Edits to an antibody Fv against the acetolactate synthase 2 small subunit

Target, the acetolactate synthase 2 small subunit from Pasteurellaceae: MTQTEMTIVANHRPEVLERILRVVRHRGFSVTRMKMLLENEKVWLDLTVIGERDVCRLVNQVAKLFDVVDVTCESCE

Starting Fv, with heavy (HC) and light (LC) chains each numbered sequentially: VH: QVQLVQSGAEVKKPGSSVKVSCKASGGSFNYYHISWVRQAPGQGLEYLGEVWMNNGEKNYNKKFKGRVTITADKSTSTAYMELSSLRSEDTAVYYCARTPKGFSRPSARLNYWGQGTMVTVSS VL: DVVMTQSPLSLPVTLGQPASISCRSSQSLLDSYGINQLNWFQQRPGQSPRRLIYKASNRASGVPDRFSGSGSGTDFTLKISRVEAEDVGVYYCMQGLHLPATFGQGTKLEIK

Folding the sequences together gives this model.
Amino acid sequence: MTQTEMTIVANHRPEVLERILRVVRHRGFSVTRMKMLLENEKVWLDLTVIGERDVCRLVNQVAKLFDVVDVTCESCE
Amino acid sequence: QVQLVQSGAEVKKPGSSVKVSCKASGGSFNYYHISWVRQAPGQGLEYLGEVWMNNGEKNYNKKFKGRVTITADKSTSTAYMELSSLRSEDTAVYYCARTPKGFSRPSARLNYWGQGTMVTVSS
Amino acid sequence: DVVMTQSPLSLPVTLGQPASISCRSSQSLLDSYGINQLNWFQQRPGQSPRRLIYKASNRASGVPDRFSGSGSGTDFTLKISRVEAEDVGVYYCMQGLHLPATFGQGTKLEIK
């Protein structure tokens, strides 16, 4: 299984982390590393995920979440 | 899909200044650094500095501090590099390159590069 | 400033044969998260540099699997398993962990 790293910037809302993690699980991925920082009224989230599905579809789904401002994934560029 | 497009080549006299632009397109927001790197003819790559496009924060290579000014225009997604007091040794191709900002990975990564801008300094 | 030292600086290779380029840094490139922040770039004649490898061993998008990176700490290697004509150019290692970012001298790969 390939590990993939992504950085997510989101509006600071109570439920935003849970929504992101729900999408990750729903797409069949597991989180192996996570760091979160609140800075300048934004949540910055660095995730490492593993799974057998196309991770770039996961990235696209996370990017569609209302409170998600940006998603960066170097392997999907 | 990410593109960095730089302004055209310039010929300058010693003692003058040059300002090179780098317009970023593609991607959703200004959550990246634009770095400037130069390459003299037949030589290697040399880092000049960078700007955080979101808020204008800058870092300079101290070798060039005082002569280089790097700025950002968030509304047009354009970064600028100005080099003053030009000398013949400043003749080089000047590149812009991009690093997405990630708080847990604070390093320049330069994942996308512009086409380069030739600056020739001659009397 | 962190010094990046490449060897060899000139690398003539027969088509279809492997190539190997070494890069040493004067300081460790392991970041606080245990990730080696070492990049490899290719610059074909007349072109801008393009990133081949990031984080020491990850291929950038669109880079053929004949390119591989390895190493940790201060010693890193770029390998091309079978050199093709399109691989001609100059290869640079770079660190951006310890500002200012610094590059190796470059390794010119040529077909003999």
């Amino acid at each position: 299984m390939t590990q993939t790293e992504m950085t997510i910037v989101a509006n600071h809302r109570p439920e935003v982390l849970e929504r992101i993690l729900r999408v990750v699980r729903h797409r069949g991925f597991s989180v192996t590393r996570m760091k979160m920082l609140l800075e300048n009224e934004k949540v910055w989230l660095d995730l490492t995920v593993i799974g057998e599905r196309d991770v770039c579809r996961l990235v696209n789904q996370v990017a569609k979440l209302f409170d998600v401002v940006d998603v960066t994934c170097e392997s999907c560029e | 899909q990410v593109q960095l497009v730089q302004s055209g080549a310039e010929v300058k006299k010693p003692g003058s200044s040059v300002k090179v632009s780098c317009k970023a397109s593609g991607g959703s927001f200004n959550y990246y650094h634009i770095s400037w790197v130069r390459q003299a003819p037949g030589q290697g790559l040399e880092y000049l500095g960078e700007v955080w496009m979101n808020n204008g924060e800058k870092n300079y290579n101290k070798k060039f501090k005082g002569r280089v000014t790097i700025t950002a225009d968030k509304s047009t997604s354009t970064a600028y590099m100005e080099l003053s007091s030009l000398r013949s040794e400043d003749t080089a191709v000047y590149y812009c390159a991009r690093t997405p900002k990630g708080f847990s990975r604070p390093s320049a990564r330069l994942n996308y590069w512009g086409q380069g801008t030739m600056v020739t300094v001659s009397s | 400033d962190v010094v990046m030292t490449q060897s060899p600086l000139s690398l003539p290779v027969t088509l279809g044969q492997p190539a190997s380029i070494s890069c040493r840094s004067s300081q460790s490139l392991l970041d606080s998260y245990g990730i080696n922040q070492l990049n490899w770039f290719q610059q074909r004649p007349g072109q801008s540099p393009r990133r081949l490898i990031y984080k020491a061993s990850n291929r950038a998008s669109g880079v053929p699997d004949r390119f591989s990176g390895s190493g940790s700490g201060t010693d890193f290697t770029l390998k091309i398993s079978r050199v093709e004509a399109e691989d001609v150019g100059v290869y640079y290692c770079m660190q951006g962990l310890h500002l200012p970012a610094t590059f190796g001298q470059g390794t010119k790969l040529e077909i003999k």

All structures, and every gain, loss or tie described here, were computed rather than measured.

Mutant 1. Binding was examined for HC arginine 109 to tyrosine, LC tyrosine 33 to glutamate and LC serine 61 to lysine, and the prediction was near parity with the starting Fv, which remained the working design. LC Glu33 formed salt bridges with target Arg33 and Lys35, where tyrosine had only packed, and LC Lys61 added contact with target Glu77. However, HC Tyr109 lacked the arginine's salt bridge to target Glu74, so gains and losses may have cancelled.

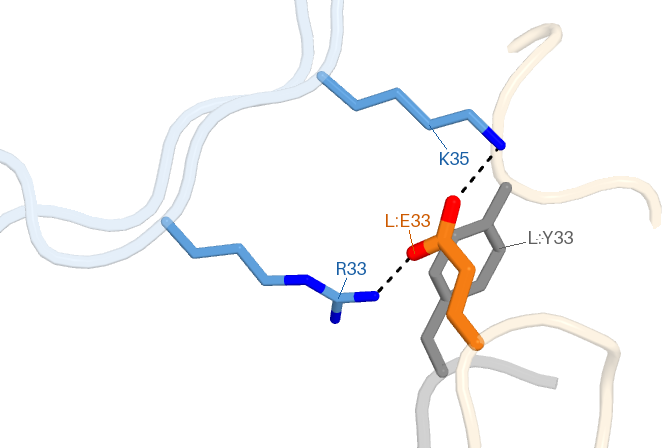
LC tyrosine 33 to glutamate beside target Arg33 and Lys35, with the old side chain gray, the new one orange and target residues blue. Here and below, any dashes link polar atoms that lie close in one sampled model; the text follows the consensus of the predictions, so the two can differ.

Mutant 2. HC serine 28 to asparagine, threonine 99 to aspartate and phenylalanine 103 to glycine yielded a binder predicted to be roughly equivalent to the working design, and were not kept. HC Gly103 gave up the ring's packing against target Lys35, Met36, Leu37, Trp44, Leu45 and Asp46. HC Asn28 lost a hydrogen bond to target Asp70, and HC 99 made no stable contact in either form. New contacts from HC Phe29 to target Val71, Thr72 and Glu77 may have compensated.

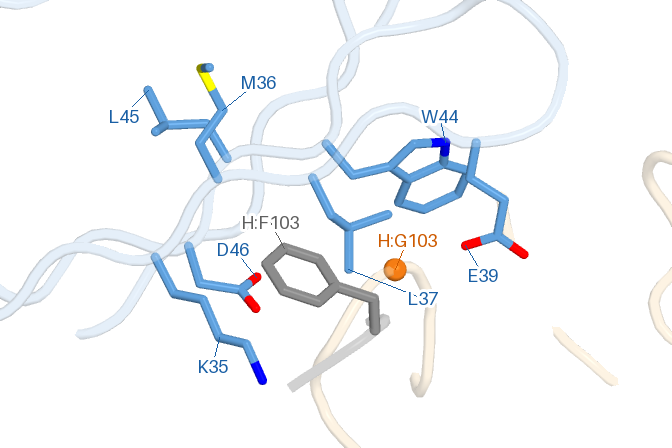
HC phenylalanine 103 to glycine, with target Lys35 to Leu37, Glu39 and Trp44 to Asp46.

Mutant 3. Were HC proline 100 changed to alanine, phenylalanine 103 to isoleucine and tyrosine 112 to glutamate, recognition would be expected to deteriorate, so the working design stood. The original residues had respectively rested on target Thr72, covered the patch around target Trp44 and grazed target Glu77. The mutant could not be placed reliably on the target, leaving no contacts to explain the loss.

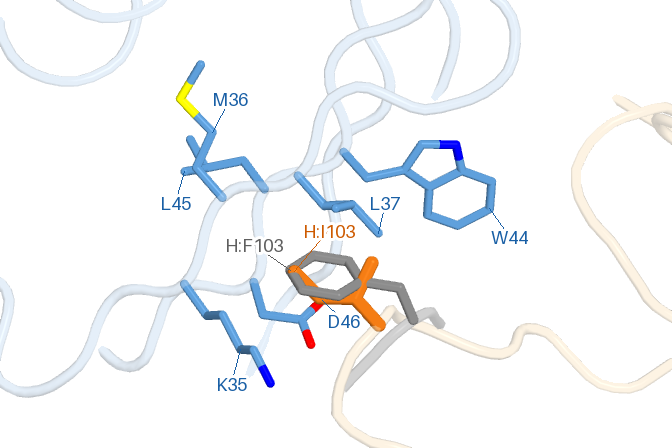
HC phenylalanine 103 to isoleucine, with target Lys35 to Leu37 and Trp44 to Asp46.

Mutant 4. By the model's reckoning, HC serine 28 to asparagine, methionine 53 to leucine and proline 100 to glycine gave about as good a binder as the working design, which was retained. The hydrogen bond from HC 28 to target Asp70 and the packing of HC 100 on target Thr72 disappeared, while neither residue at HC 53 engaged the target steadily. A new salt bridge from HC Arg109 to target Glu5 possibly offset the losses.

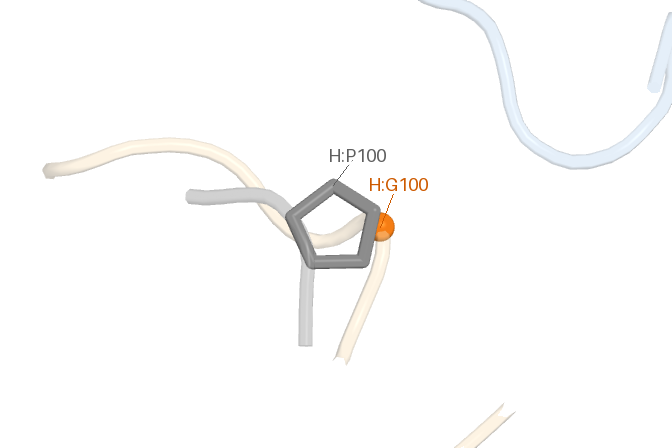
HC proline 100 to glycine, with the old binder laid onto the new pose and no target residue near enough to draw.

Mutant 5. For HC tyrosine 32 to histidine, HC asparagine 54 to phenylalanine and LC isoleucine 35 to tyrosine, the computed result was a gain in binding, and all three entered the working design. Neither HC position had held a stable contact before. Now HC His32 lay against target Thr72, and HC Phe54 against target Glu39, Asn40, Lys42 and Trp44, whose indole suits an aromatic partner. LC Tyr35 packed against target Glu5, which isoleucine had scarcely reached. The added surface probably helped, though no edit was isolated here.

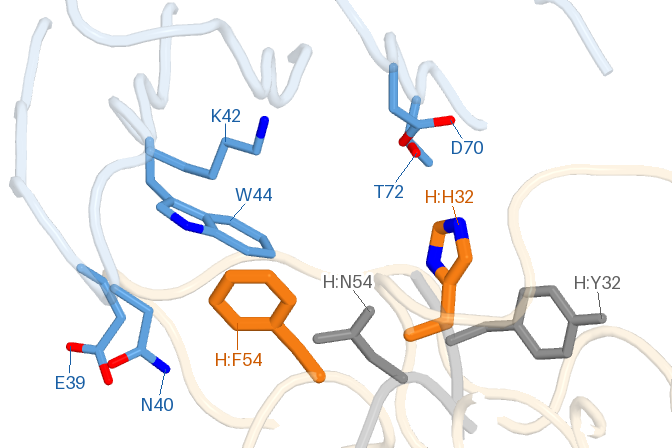
HC asparagine 54 to phenylalanine and tyrosine 32 to histidine, with target Glu39, Asn40, Lys42, Trp44, Asp70 and Thr72.

Mutant 6. HC phenylalanine 103 to leucine, applied alone, yielded predicted binding comparable to that of the working design and was not adopted. Leucine covered the same target patch except Leu45, kept the backbone hydrogen bond to target Asp46 and added one to target Lys35. An aliphatic side chain apparently served as well as the ring.

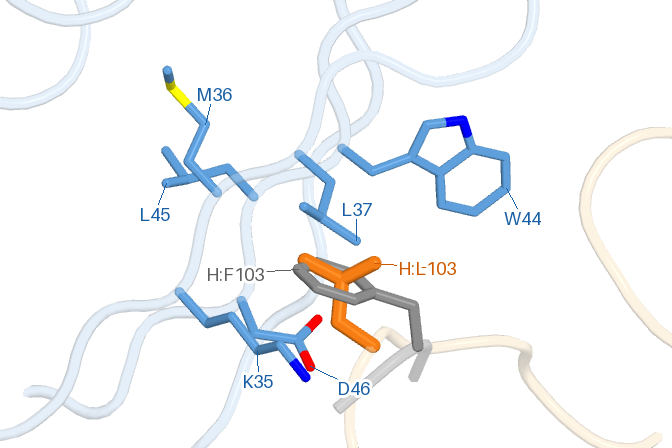
HC phenylalanine 103 to leucine, with target Lys35 to Leu37 and Trp44 to Asp46.

Mutant 7. With HC serine 28 changed to asparagine, recognition was expected to continue essentially unaltered, and serine stayed. Asparagine still lay against target Asp70 but no longer hydrogen bonded to it, suggesting that this bond contributed little.

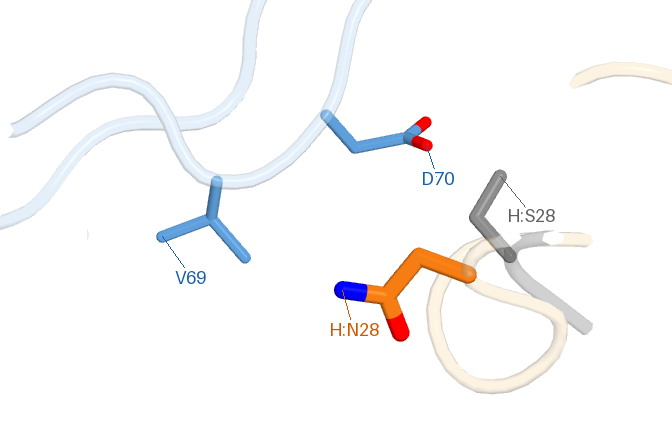
HC serine 28 to asparagine beside target Val69 and Asp70.

Mutant 8. The model rated the HC serine 28 to histidine mutant about as good a binder as the working design, which again stood. Histidine kept contact with target Asp70 but hydrogen bonded to the backbone of target Val69 instead. This position seemed to accept several polar side chains.

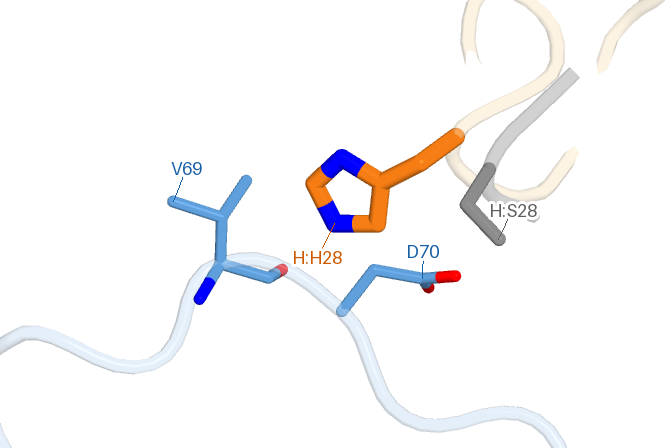
HC serine 28 to histidine beside target Val69 and Asp70.

Mutant 9. Binding was examined for HC proline 100 to isoleucine, and the prediction was a gain, so the edit was carried forward. Proline had rested on target Glu74 in the working design, whereas isoleucine reached target Thr72 and Glu77. HC Arg105 gained a hydrogen bond to target Thr7 and HC Arg109 a salt bridge to target Glu5, although HC Lys101 left target Trp44. A larger nonpolar side chain without proline's backbone constraint may have let CDR-H3 settle more favorably.

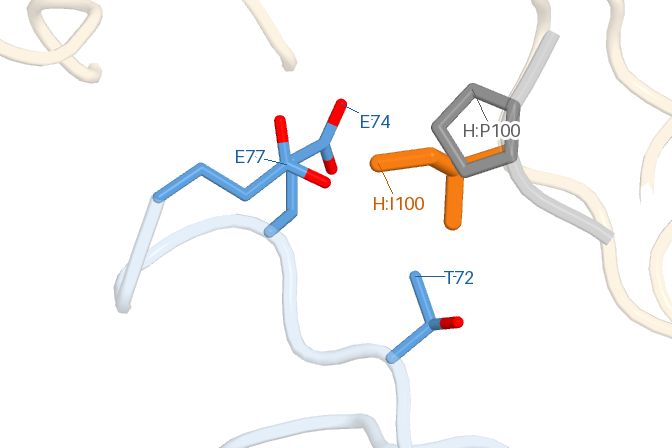
HC proline 100 to isoleucine, with target Thr72, Glu74 and Glu77.

Mutant 10. HC tryptophan 52 to leucine, arginine 98 to tyrosine and phenylalanine 103 to tryptophan yielded a far looser binder in the model and were discarded. HC Leu52 lost the packing on target Trp44, and neutral HC Tyr98 lost the salt bridge to target Glu77. HC Phe54 also withdrew from target Glu39 and Lys42. Because HC Trp103 preserved most of phenylalanine's contacts, the other two edits were the likelier causes, though neither was tested alone.

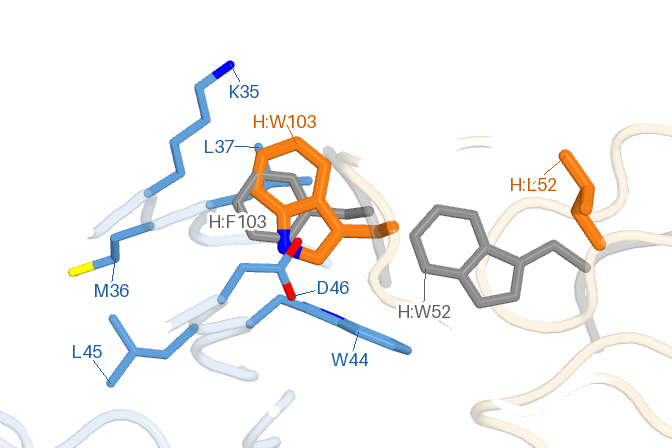
HC phenylalanine 103 to tryptophan and tryptophan 52 to leucine, with target Lys35 to Leu37 and Trp44 to Asp46.

Mutant 11. With HC glycine 102 changed to arginine, recognition was predicted to improve, and the edit joined the working design. Glycine had only brushed target Thr7 and Asp46. Arginine lay along target Glu5 and Asp46, formed a salt bridge with that glutamate and hydrogen bonded to the backbone of target Met6 and Leu47. A long cationic side chain plausibly suited this acidic spot, outweighing losses such as the bond from HC Arg105 to target Thr7.

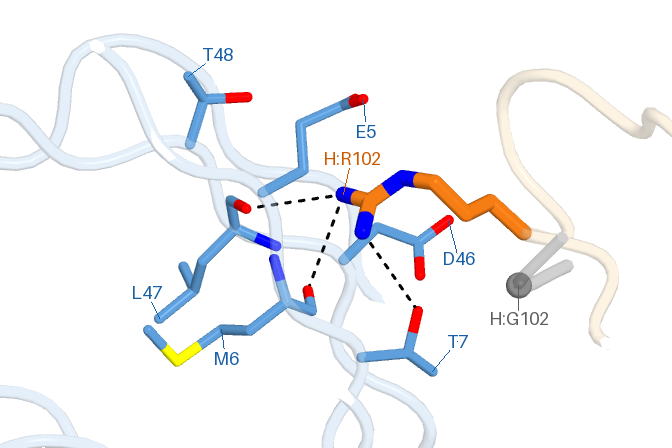
HC glycine 102 to arginine, with target Glu5 to Thr7 and Asp46 to Thr48.

Mutant 12. By the model's estimate, HC phenylalanine 103 to leucine bound about as well as the updated working design and was not kept. Leucine again preserved the ring's contacts except target Leu45. HC Ser104 lost packing on target Lys35 and Asp46 while HC Lys101 engaged target Thr7 and Trp44, an apparently even exchange.

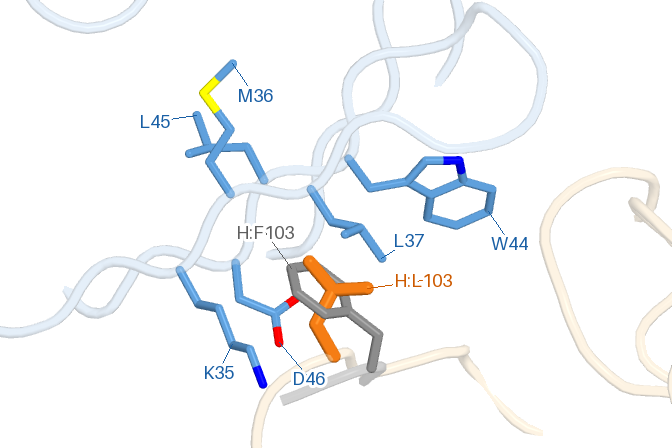
HC phenylalanine 103 to leucine, with target residues including Lys35, Trp44, Leu45 and Asp46.

Mutant 13. For HC serine 28 to asparagine, isoleucine 100 to leucine and phenylalanine 103 to leucine, computed binding was roughly level with the working design, which stayed unchanged. HC Leu100 kept contact with target Thr72 and also touched target Glu77. HC Asn28 lost the hydrogen bond to target Asp70, and HC Leu103 lacked contact with target Met36 and Leu45. Each edit conserved polar or nonpolar character, which may explain the tolerance.

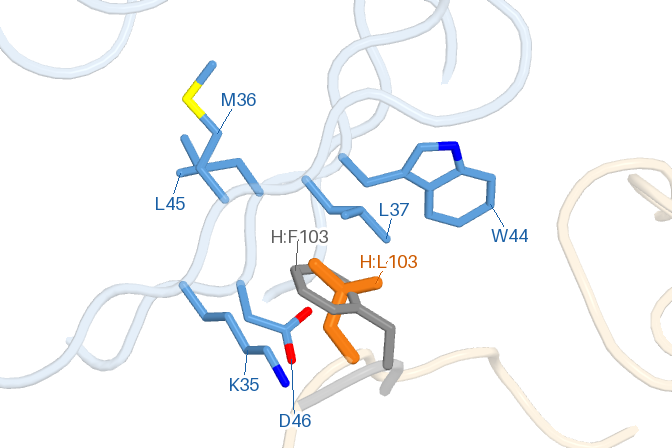
HC phenylalanine 103 to leucine, with target residues including Met36, Leu37, Trp44 and Leu45.

Mutant 14. HC serine 28 to asparagine, phenylalanine 103 to leucine and arginine 109 to threonine yielded a binder predicted to be tighter, which became the working design. HC Asn28 hydrogen bonded to the backbone of target Val69, and HC Leu103 added a backbone bond to target Lys35. HC Thr109 gave up the salt bridge to target Glu74, but HC Arg102 took it over, shedding its packing on target Glu5 and Asp46. The first two edits had been neutral earlier, which pointed to the threonine or to the combination.

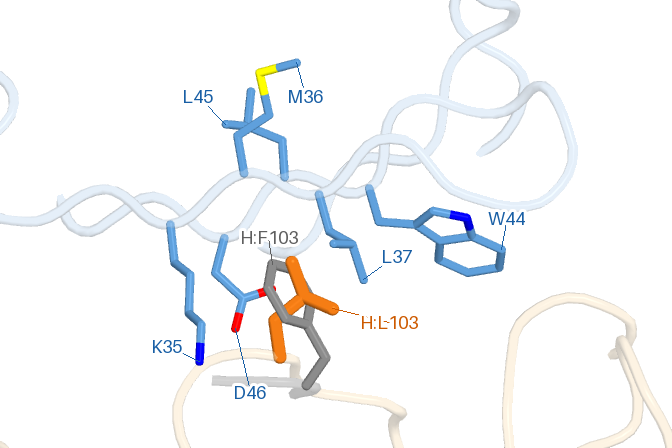
HC phenylalanine 103 to leucine, with target residues including Lys35, Met36, Trp44 and Asp46.

Mutant 15. Were HC phenylalanine 54 changed to leucine, arginine 105 to lysine and tyrosine 112 to phenylalanine, recognition would be expected to weaken, and these edits were dropped. HC Leu54 kept target Asn40 but lost target Lys42 and Trp44. HC Lys105, despite its charge, did not maintain the salt bridge to target Glu5, perhaps for lack of reach. New packing of HC Phe112 on target Glu77 apparently did not compensate.

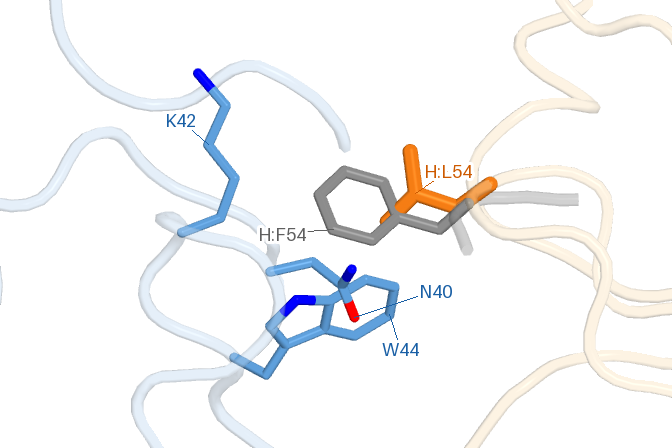
HC phenylalanine 54 to leucine, with target Asn40, Lys42 and Trp44.

Mutant 16. By the model's reckoning, HC phenylalanine 54 to asparagine, HC arginine 98 to lysine and LC serine 61 to threonine gave a weaker binder than the working design and were not kept. HC Lys98 preserved the salt bridge to target Glu77, and LC Thr61 the hydrogen bond to its backbone. HC Asn54 touched only target Trp44, losing target Asn40 and Lys42, so removal of the ring was the likeliest cause.

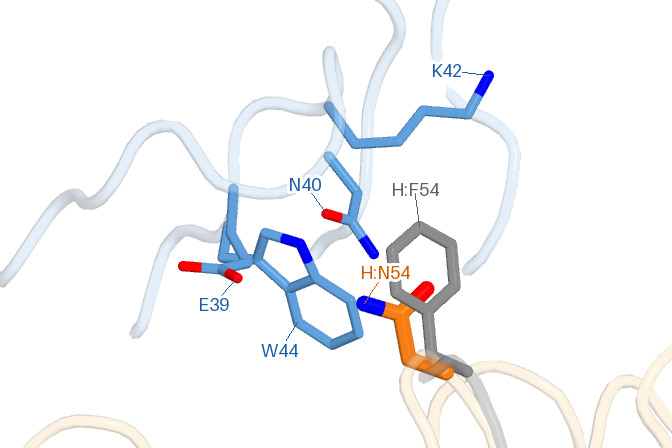
HC phenylalanine 54 to asparagine, with target Glu39, Asn40, Lys42 and Trp44.

The best design overall was mutant 14, predicted to bind far better than the starting Fv: VH: QVQLVQSGAEVKKPGSSVKVSCKASGGNFNYHHISWVRQAPGQGLEYLGEVWMFNGEKNYNKKFKGRVTITADKSTSTAYMELSSLRSEDTAVYYCARTIKRLSRPSATLNYWGQGTMVTVSS VL: DVVMTQSPLSLPVTLGQPASISCRSSQSLLDSYGYNQLNWFQQRPGQSPRRLIYKASNRASGVPDRFSGSGSGTDFTLKISRVEAEDVGVYYCMQGLHLPATFGQGTKLEIK

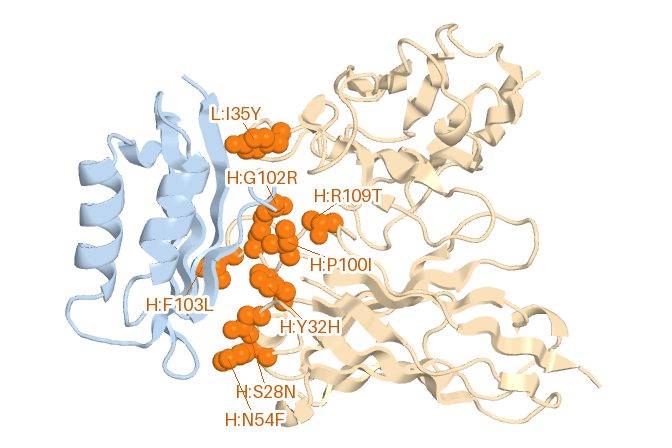
The whole final complex, with the target pale blue, the binder pale orange and side chains that differ from the start as orange spheres.

This design had acquired HC Asn28, His32, Phe54, Ile100, Arg102, Leu103 and Thr109 and LC Tyr35, and its interface was modelled with confidence. Against the target's largely acidic face, the predictions favored well-placed positive charges: HC Arg98 at target Glu77, HC Arg102 and LC Arg51 at target Glu74, and HC Arg105 and LC Lys55 at target Glu5. Arginine at HC 109 was dispensable. They also favored aromatic rings at HC 31, 52 and 54 around target Trp44, and isoleucine or leucine at HC 100 against target Thr72. Only HC Ile100 and Arg102 gave gains as single edits.

HC 103 accepted leucine or phenylalanine, and even glycine in one combination, while HC 28 accepted serine, asparagine or histidine. The predictions argued against shrinking the rings at HC 52 or 54 and against breaking the salt bridges from HC 98 or 105, although each of those warnings came from mutants with several edits.